The binder covers a patch of loops and strands on the bacterial phenylacetic acid degradation protein PaaY, where a mostly nonpolar stretch containing two consecutive prolines is bordered by charged side chains. The binder itself is a 63-residue minibinder. All structures and outcomes here are computed predictions, and experiments might show something different.

Target sequence: MVKVYSIEGVTPVVDPSAYVHPSACLIGDVIIGPECYIGPNACLRGDFGRIFIGKGANIQDCCIVHGFPERDTVVGENGHIGHGAVLHCCLIGRNALVGMNAVVMDKAEVGESSIVAAMAFVKAGMLVPPKTLVAGIPAKVVRALTEQEMAWKVEGTVLYQHLARRSLATMVETEALTEVEADRKRIILPEIKPLIEAKAEWAEAALEDPPE

Starting binder sequence: GEVYTNSDLSDEDKEAAYAAIAAALKDGDEIVGAKAYLDIDGEGYEEYNVVYDVDNDRVYVYD

The two are predicted to dock like this:
């Protein structure tokens, strides 16, 4: 059972099509839209302000999301929040990706389809332009994203939406096996490439087709 | 580099940014990228990246 806590009469709302791992913690004013994936040990704490997770978004394992009164903390439609990221009173635009262990502070806005690199610190009030890569401590705009990079992000996010459905259908708490099974099956996924491998393929393809 | 938005820009810089956006804008675009030559800090003209969010009517400027 997911650990869901009401505080001051405000109870988290979870769309029935969203997957929330039982080890996640939801407190107070939290609204989770359809087709979301909320990973193990994620903490969404809406005890100071509202948290809204838009349709198809993912909040990966060990993320911290904390609401604050000045404005809602929002993850837009298809927002993609990597392992261990921290979101505090900020707006993550639709289709945006926040890299693992990144921190996004109060009143910051990550523009639509932008990527915040792993470990980046997006300082309070920073307005990240749409379709850009930001990185560093403190985060700076590095460059515009390519169409291939944005497509790669979309493919990764779709994989998490599929994971939400697989998790709803098949995840059960059990005991570990003590021996490796004979003919042990493998989990089969659509092919998803690391970014470095995808970039190599794009470079090769560009030699055959001119850039847009 | 810092990111500037509508209220951070002089009228002259806004006009130059909007001109670059208009030249790059295509029917149906939601986000438009361009370059503009702006004097943001009064220290002389430099080339900046300009991004326009059509639905929100917001211009972003960064180097």
């Amino acid at each position: 059972m997911v650990k869901v806590y009401s505080i001051e009469g405000v109870t988290p709302v979870v769309d029935p099509s969203a997957y929330v791992h039982p080890s996640a913690c939801l407190i107070g004013d939290v609204i989770i839209g359809p087709e979301c994936y909320i990973g193990p040990n994620a903490c969404l704490r809406g005890d100071f302000g509202r948290i809204f997770i838009g349709k198809g978004a993912n909040i990966q394992d060990c993320c911290i999301v904390h609401g604050f009164p000045e404005r809602d903390t929002v993850v837009g439609e298809n927002g993609h929040i990597g392992h261990g990221a921290v979101l505090h009173c900020c707006l993550i635009g639709r289709n945006a990706l926040v890299g693992m262990n990144a921190v996004v502070m109060d009143k910051a806005e990550v523009g639509e389809s932008s990527i915040v690199a792993a470990m980046a610190f997006v300082k309070a009030g920073m307005l990240v332009p749409p379709k850009t890569l930001v990185a560093g401590i403190p985060a700076k705009v590095v460059r515009a994203l390519t169409e291939q990079e944005m497509a790669w992000k979309v493919e990764g996010t779709v994989l998490y939406q599929h994971l939400a459905r697989r998790s709803l259908a098949t995840m059960v708490e059990t005991e570990a096996l003590t021996e490796v099974e004979a003919d042990r099956k493998r989990i089969i996924l659509p092919e998803i490439k690391p970014l470095i491998e995808a970039k190599a393929e794009w470079a090769e393809a560009a030699l055959e087709d001119p850039p847009e | 580099g810092e990111v500037y938005t509508n209220s951070d820009l002089s009228d002259e810089d806004k006009e130059a940014a909007y001109a670059a956006i208009a030249a790059a804008l295509k029917d149906g675009d939601e986000i438009v990228g361009a370059k503009a030559y702006l004097d943001i800090d009064g220290e002389g003209y430099e080339e900046y990246n300009v991004v326009y969010d059509v639905d929100n009517d917001r211009v972003y400027v960064y180097d």

The target's nonpolar stretch is a loop made of Leu127, Val128, Pro129 and Pro130, and binder Tyr60 lies along it. Binder Val3, Thr5, Ile31 and Val51 touch parts of the same loop, while binder Tyr62 spans target Pro129, Thr132 and Val141. Salt bridges join binder Glu30 to target Arg94 and binder Arg58 to target Glu109. Each round makes one substitution in the working design, the best binder so far, and is judged against it.

## Round 1: Asn56 to Arg

Changing binder Asn56 to Arg is expected to help. The asparagine, in a loop, has no lasting contact with the target, whereas the longer arginine just reaches target Leu91 and Glu109. A positive charge near that glutamate may be useful, although the contact is marginal.

Elsewhere, binder Gly1 gains a backbone-to-backbone hydrogen bond with target Val141, and binder Ile31 now rests against target Glu112, so part of the benefit may be indirect. Arg56 is carried forward.

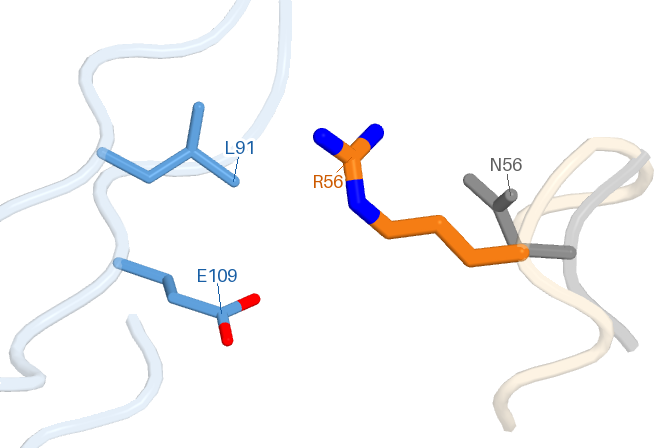
Binder Asn56 to Arg, with the old side chain in gray, the new one in orange, and target Leu91 and Glu109 in blue. The close-ups each come from a single predicted structure, whose polar contacts are dashed; the discussion ignores those that don't recur across predictions.

## Round 2: Glu30 to Ile

With Ile in place of binder Glu30, the design is a far poorer predicted binder. This loop glutamate forms a salt bridge with target Arg94 while also lying near the like charge of target Glu112. The variant cannot be placed reliably on the target, so its contacts are unknown. A branched hydrocarbon plausibly suits this spot badly because it can pair with neither charged neighbor. Glu30 stays.

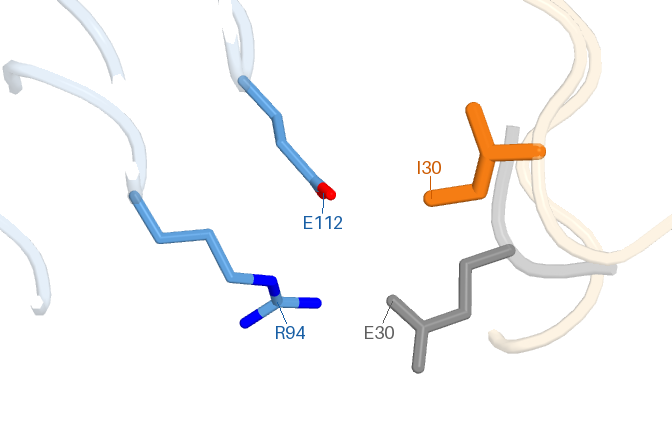
Binder Glu30 to Ile, overlaid on the earlier design's pose beside target Arg94 and Glu112.

## Round 3: Arg58 to Leu

The modelled interface deteriorates when binder Arg58 becomes Leu. From the third strand, the arginine makes a salt bridge with target Glu109. Leucine is shorter and uncharged, and it finds no consistent partner on the target. Losing the ion pair with nothing in return is the likely cost, and the working design keeps Arg58.

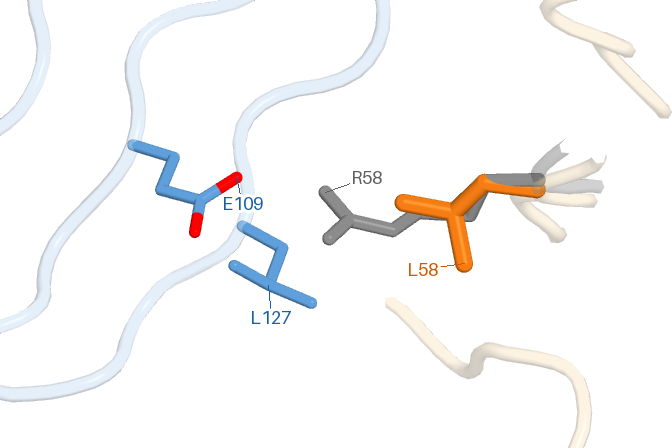
Binder Arg58 to Leu, shown with target Glu109 and Leu127.

## Round 4: Glu2 to Arg

Switching binder Glu2 to Arg leaves predicted binding about the same. Neither side chain holds a contact with the target from this loop at the start of the chain, which is probably why even a charge reversal makes so little difference. The substitution is not kept.

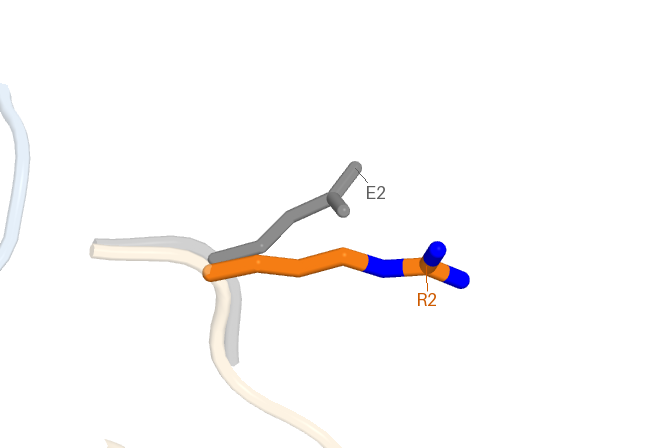
Binder Glu2 to Arg, with no target residue near enough to be drawn.

## Round 5: Tyr60 to Ala

Binder Tyr60 to Ala is strongly disfavored by the calculation. The tyrosine, on the third strand, lies against target Leu127, Val128, Pro129 and Pro130. An aromatic ring offers a broad face that fits well against prolines and aliphatic side chains, and alanine's methyl group can cover little of that area. The variant has no dependable bound arrangement, suggesting that the ring helps anchor the whole binder. Tyr60 is retained.

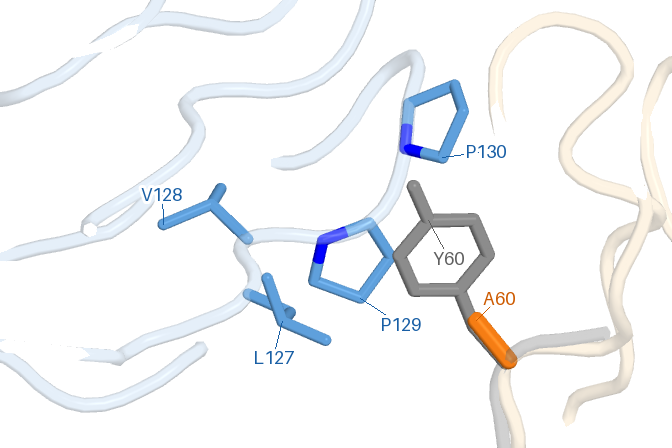
Binder Tyr60 to Ala, superimposed on the earlier design's pose with target Leu127, Val128, Pro129 and Pro130.

## Round 6: Gly33 to Glu

The design is predicted to bind better after binder Gly33 changes to Glu. Glycine, on the first strand, has no side chain and makes no regular contact with the target. The glutamate reaches out and settles against target Lys131. The gain probably comes from this added surface, helped by the attraction between opposite charges. Glu33 joins Arg56 in the working design.

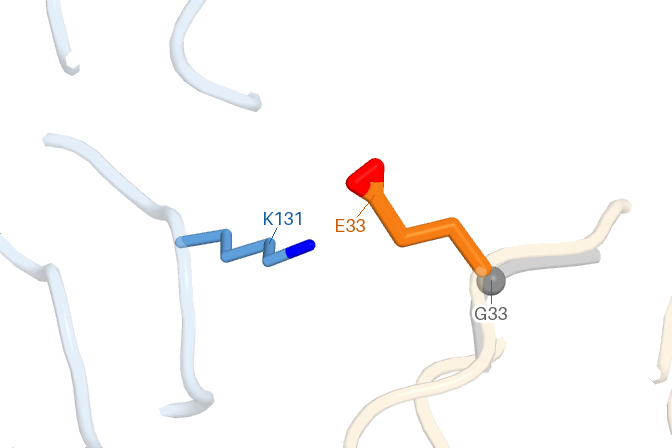
Binder Gly33 to Glu, next to target Lys131.

## Round 7: Tyr62 to Phe

Converting binder Tyr62 to Phe is expected to hurt. In the working design, this third-strand tyrosine contacts target Pro129, Thr132, Val141 and Arg143, and hydrogen bonds to the backbone of target Ala144. Phenylalanine still meets Pro129, Thr132 and Val141, but loses both Arg143 and the hydrogen bond. The two side chains differ only by a hydroxyl, so that group appears to add something beyond the ring's packing. Tyr62 remains.

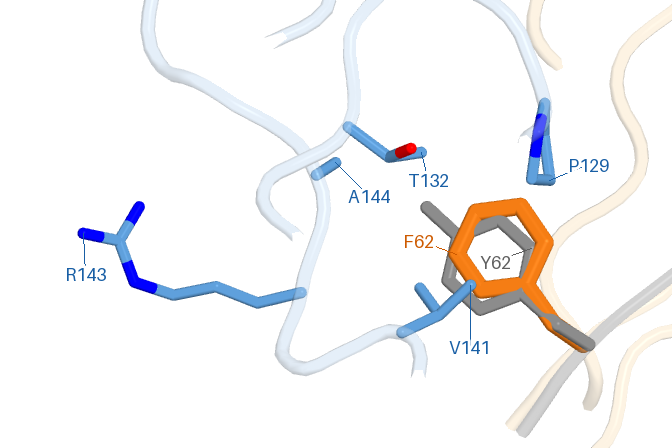
Binder Tyr62 to Phe, among target Pro129, Thr132, Val141, Arg143 and Ala144.

## Round 8: Val3 to Met

Binder Val3 to Met gives a poorer predicted binder. The valine sits in a loop against target Pro129 and Val141. Methionine keeps both and also reaches target Leu127, so the contacts alone do not account for the result. One possibility is that holding a long, flexible side chain in place costs more than the extra contact returns. The working design keeps Val3.

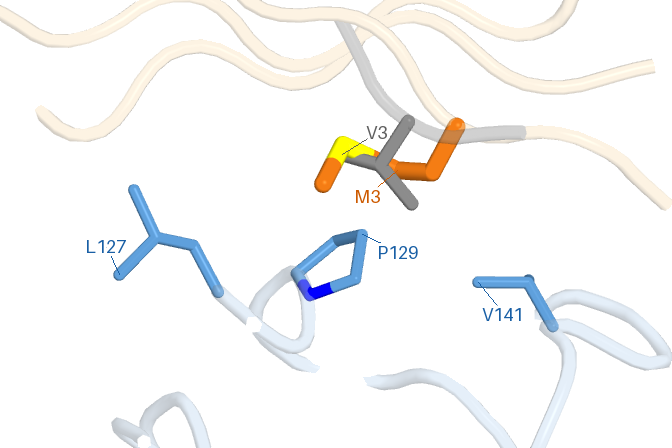
Binder Val3 to Met, shown with target Leu127, Pro129 and Val141.

## Round 9: Ile31 to Asp

The modelled interface deteriorates sharply on changing binder Ile31 to Asp. From the first strand, isoleucine fits against target Glu112, Pro130 and Lys131. With aspartate, the calculation finds no trustworthy placement for the binder. The substitution removes nonpolar surface from beside the proline and would bring a negative charge near Glu112, and either could contribute. Ile31 stays.

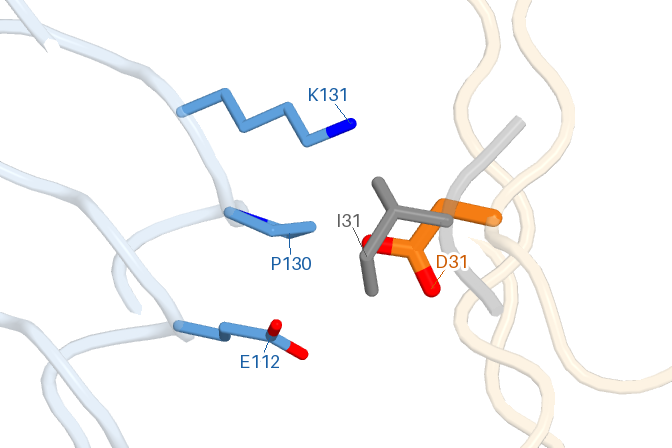
Binder Ile31 to Asp, laid over the earlier design's pose near target Glu112, Pro130 and Lys131.

## Round 10: Glu30 to Arg

The calculation favors binder Glu30 to Arg. The glutamate pairs with target Arg94 and sits close to the negative charge of target Glu112. Arginine reverses the arrangement, forming a salt bridge with Glu112 and lying against Arg94 despite their shared positive charge.

Each version therefore has an attraction and a repulsion. The flat, charge-spreading ends of arginines can stack on one another, which may make this repulsion easier to bear than that between two carboxylates. Arg30 enters the working design alongside Glu33 and Arg56.

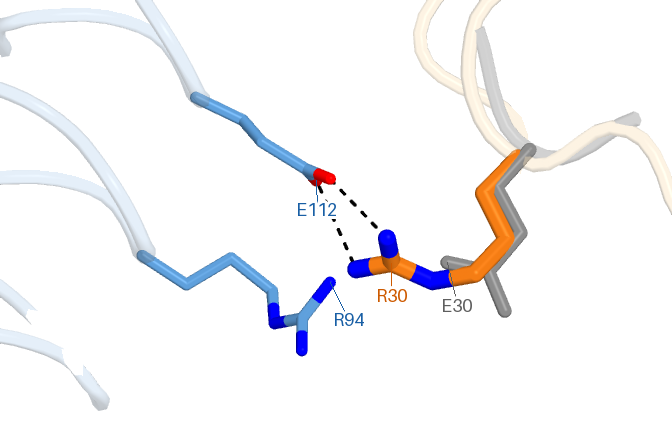
Binder Glu30 to Arg, with target Arg94 and Glu112.

## Round 11: Ile21 to Val

Shortening binder Ile21 to Val is essentially neutral in the calculation. The position is in the binder's helix, and neither residue engages the target there. Binder Thr5 picks up a contact with target Leu127 in the variant, but this brings no clear advantage. Ile21 is left in place.

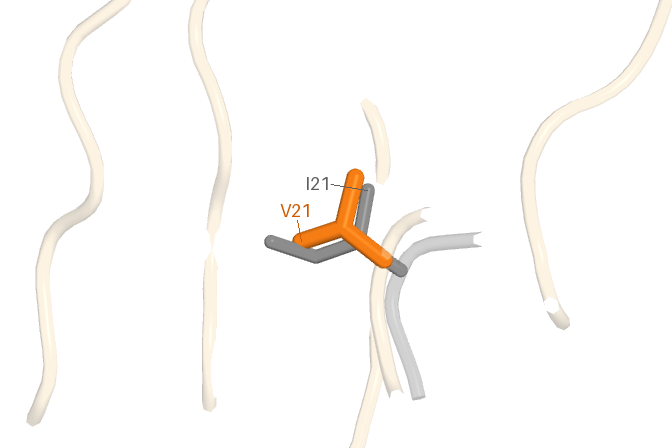
Binder Ile21 to Val, where no target residue lies close enough to appear.

## Round 12: Tyr60 to Gln

With binder Tyr60 changed to Gln, the design is predicted to bind worse. Glutamine makes a hydrogen bond to the backbone of target Leu127 and still touches target Pro129, but gives up the tyrosine's packing against Leu127, Val128 and Pro130. The new polar bond apparently does not make up for broad coverage of a nonpolar loop. The substitution is dropped.

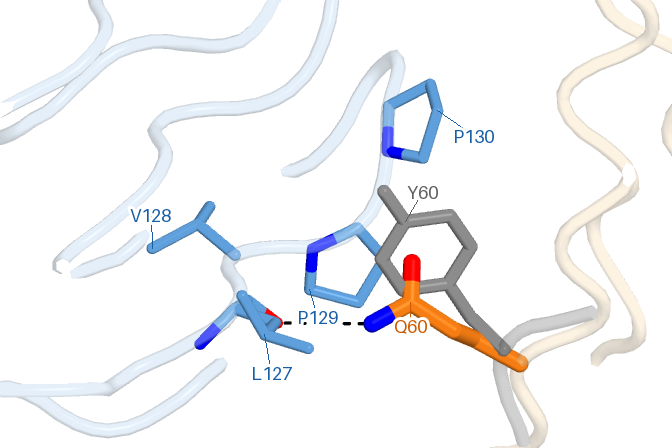
Binder Tyr60 to Gln, beside target Leu127, Val128, Pro129 and Pro130.

## Round 13: Tyr60 to Thr

Binder Tyr60 to Thr is disfavored by the calculation. Threonine generally suits a strand, but of the target loop that tyrosine covers it reaches only Pro129. Binder Arg56 gains packing against target Leu91, which is not enough to compensate. Taken with alanine and glutamine, this points to a need for a large, flat side chain at position 60, and the tyrosine stays.

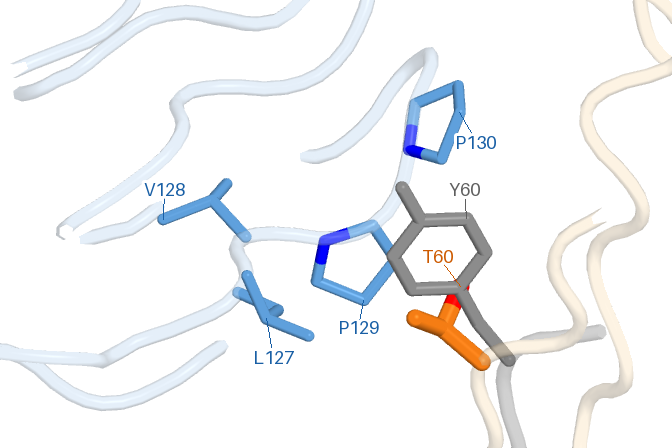
Binder Tyr60 to Thr, with the target stretch from Leu127 to Pro130.

## Round 14: Ile31 to Asn

A poorer predicted binder results from changing binder Ile31 to Asn. Asparagine touches the same target residues, Glu112, Pro130 and Lys131, and adds a hydrogen bond to Glu112, so no lost partner explains the decline. A polar amide must shed water to enter an interface, and it probably matches the proline ring less well than a hydrocarbon does. That reading also fits the larger loss with charged aspartate. Ile31 is retained.

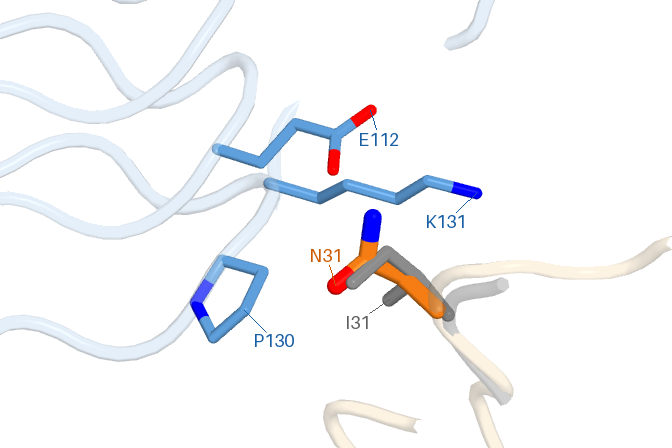
Binder Ile31 to Asn, shown with target Glu112, Pro130 and Lys131.

## Round 15: Arg30 to Asp

Taking binder Arg30 to Asp is expected to hurt. Aspartate restores the pattern seen with glutamate, a salt bridge to target Arg94 and a like charge near target Glu112. The arginine's bridge to Glu112 and its packing against Arg94 are lost. Both acids thus fall behind arginine, which suggests that Glu112 is the more useful partner for this position, though arginine's length and shape may also count. Arg30 remains.

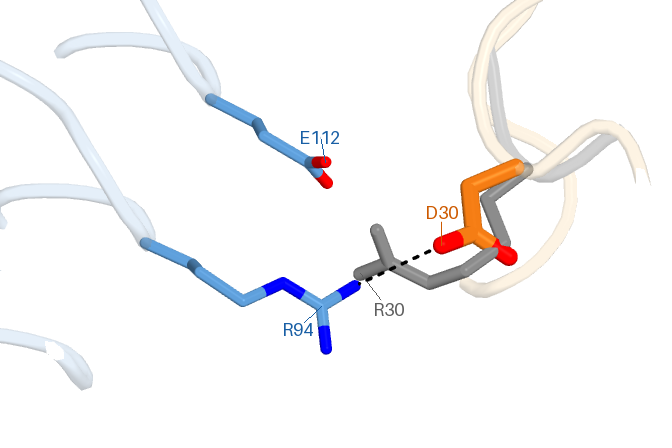
Binder Arg30 to Asp, near target Arg94 and Glu112.

## Round 16: Val51 to Phe

The design is predicted to bind far worse when binder Val51 becomes Phe. The valine, on the second strand, rests on target Pro130. Phenylalanine touches both Pro130 and Lys131, but binder Ile31 loses its contact with target Glu112, and binder Glu33 comes away from target Lys131. The ring seems too bulky for this space and may push its neighbors off their partners. Val51 stays.

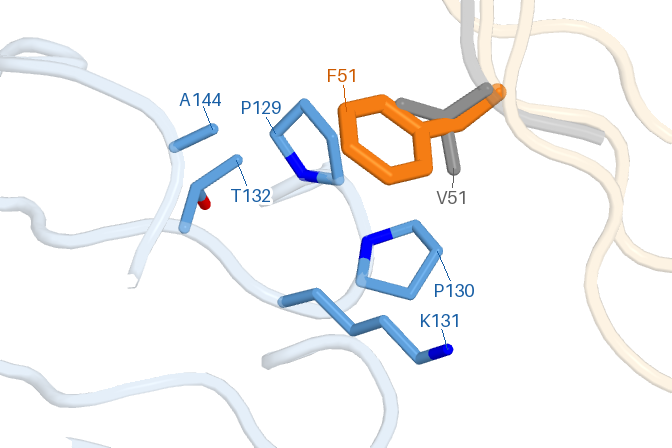
Binder Val51 to Phe, among target Pro129, Pro130, Lys131, Thr132 and Ala144.

## The resulting design

The best design overall carries Asn56 to Arg, Gly33 to Glu and Glu30 to Arg. It is a far better predicted binder than the starting design, and its interface is modelled with confidence.

Final binder sequence: GEVYTNSDLSDEDKEAAYAAIAAALKDGDRIVEAKAYLDIDGEGYEEYNVVYDVDRDRVYVYD

In this complex, binder Glu33 forms a salt bridge with target Lys131 as well as lying against it, and binder Arg58 touches target Leu127 while pairing with Glu109. The backbone hydrogen bond between binder Gly1 and target Val141 persists. Binder Tyr62 no longer shows its contacts with target Arg143 and Ala144, so the role of its hydroxyl is less certain than round 7 alone suggests.

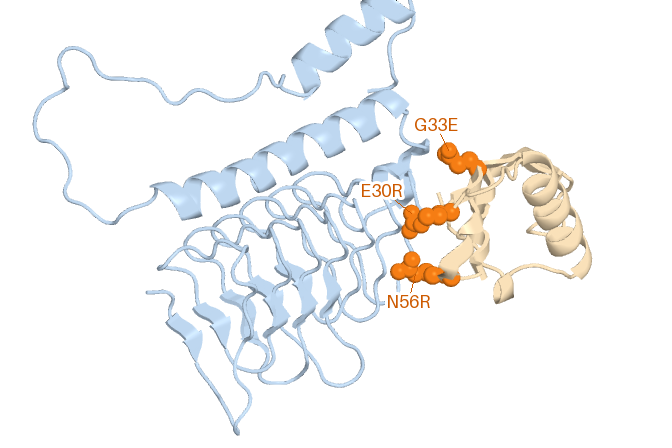
The whole final complex, with the target in pale blue, the binder in pale orange, and the side chains that differ from the start as orange spheres.

## What this target wants from a binder

The predictions favor close nonpolar packing around the target loop from Leu127 to Pro130. On the binder, that means tyrosine at position 60 to cover the loop, tyrosine at 62 against target Pro129, Thr132 and Val141, and compact, branched side chains at Val3, Ile31 and Val51.

Around this core, the calculation prefers long side chains of complementary charge: binder Arg30 for target Glu112, binder Glu33 for target Lys131, and binder Arg58 for target Glu109. Arginine is also favored at binder position 56, though it holds no steady contact in the final model. Binder positions 2 and 21 are indifferent to the substitutions tried.

The largest predicted losses come from cutting binder Tyr60 back to alanine, placing an acid at 31, putting nonpolar isoleucine at 30, and crowding 51 with an aromatic ring. Smaller polar residues at 60, phenylalanine at 62 and leucine at 58 are also disfavored. As binder Met3, Asn31 and Gln60 show, a new contact or hydrogen bond need not improve predicted binding when it replaces a side chain that already fits.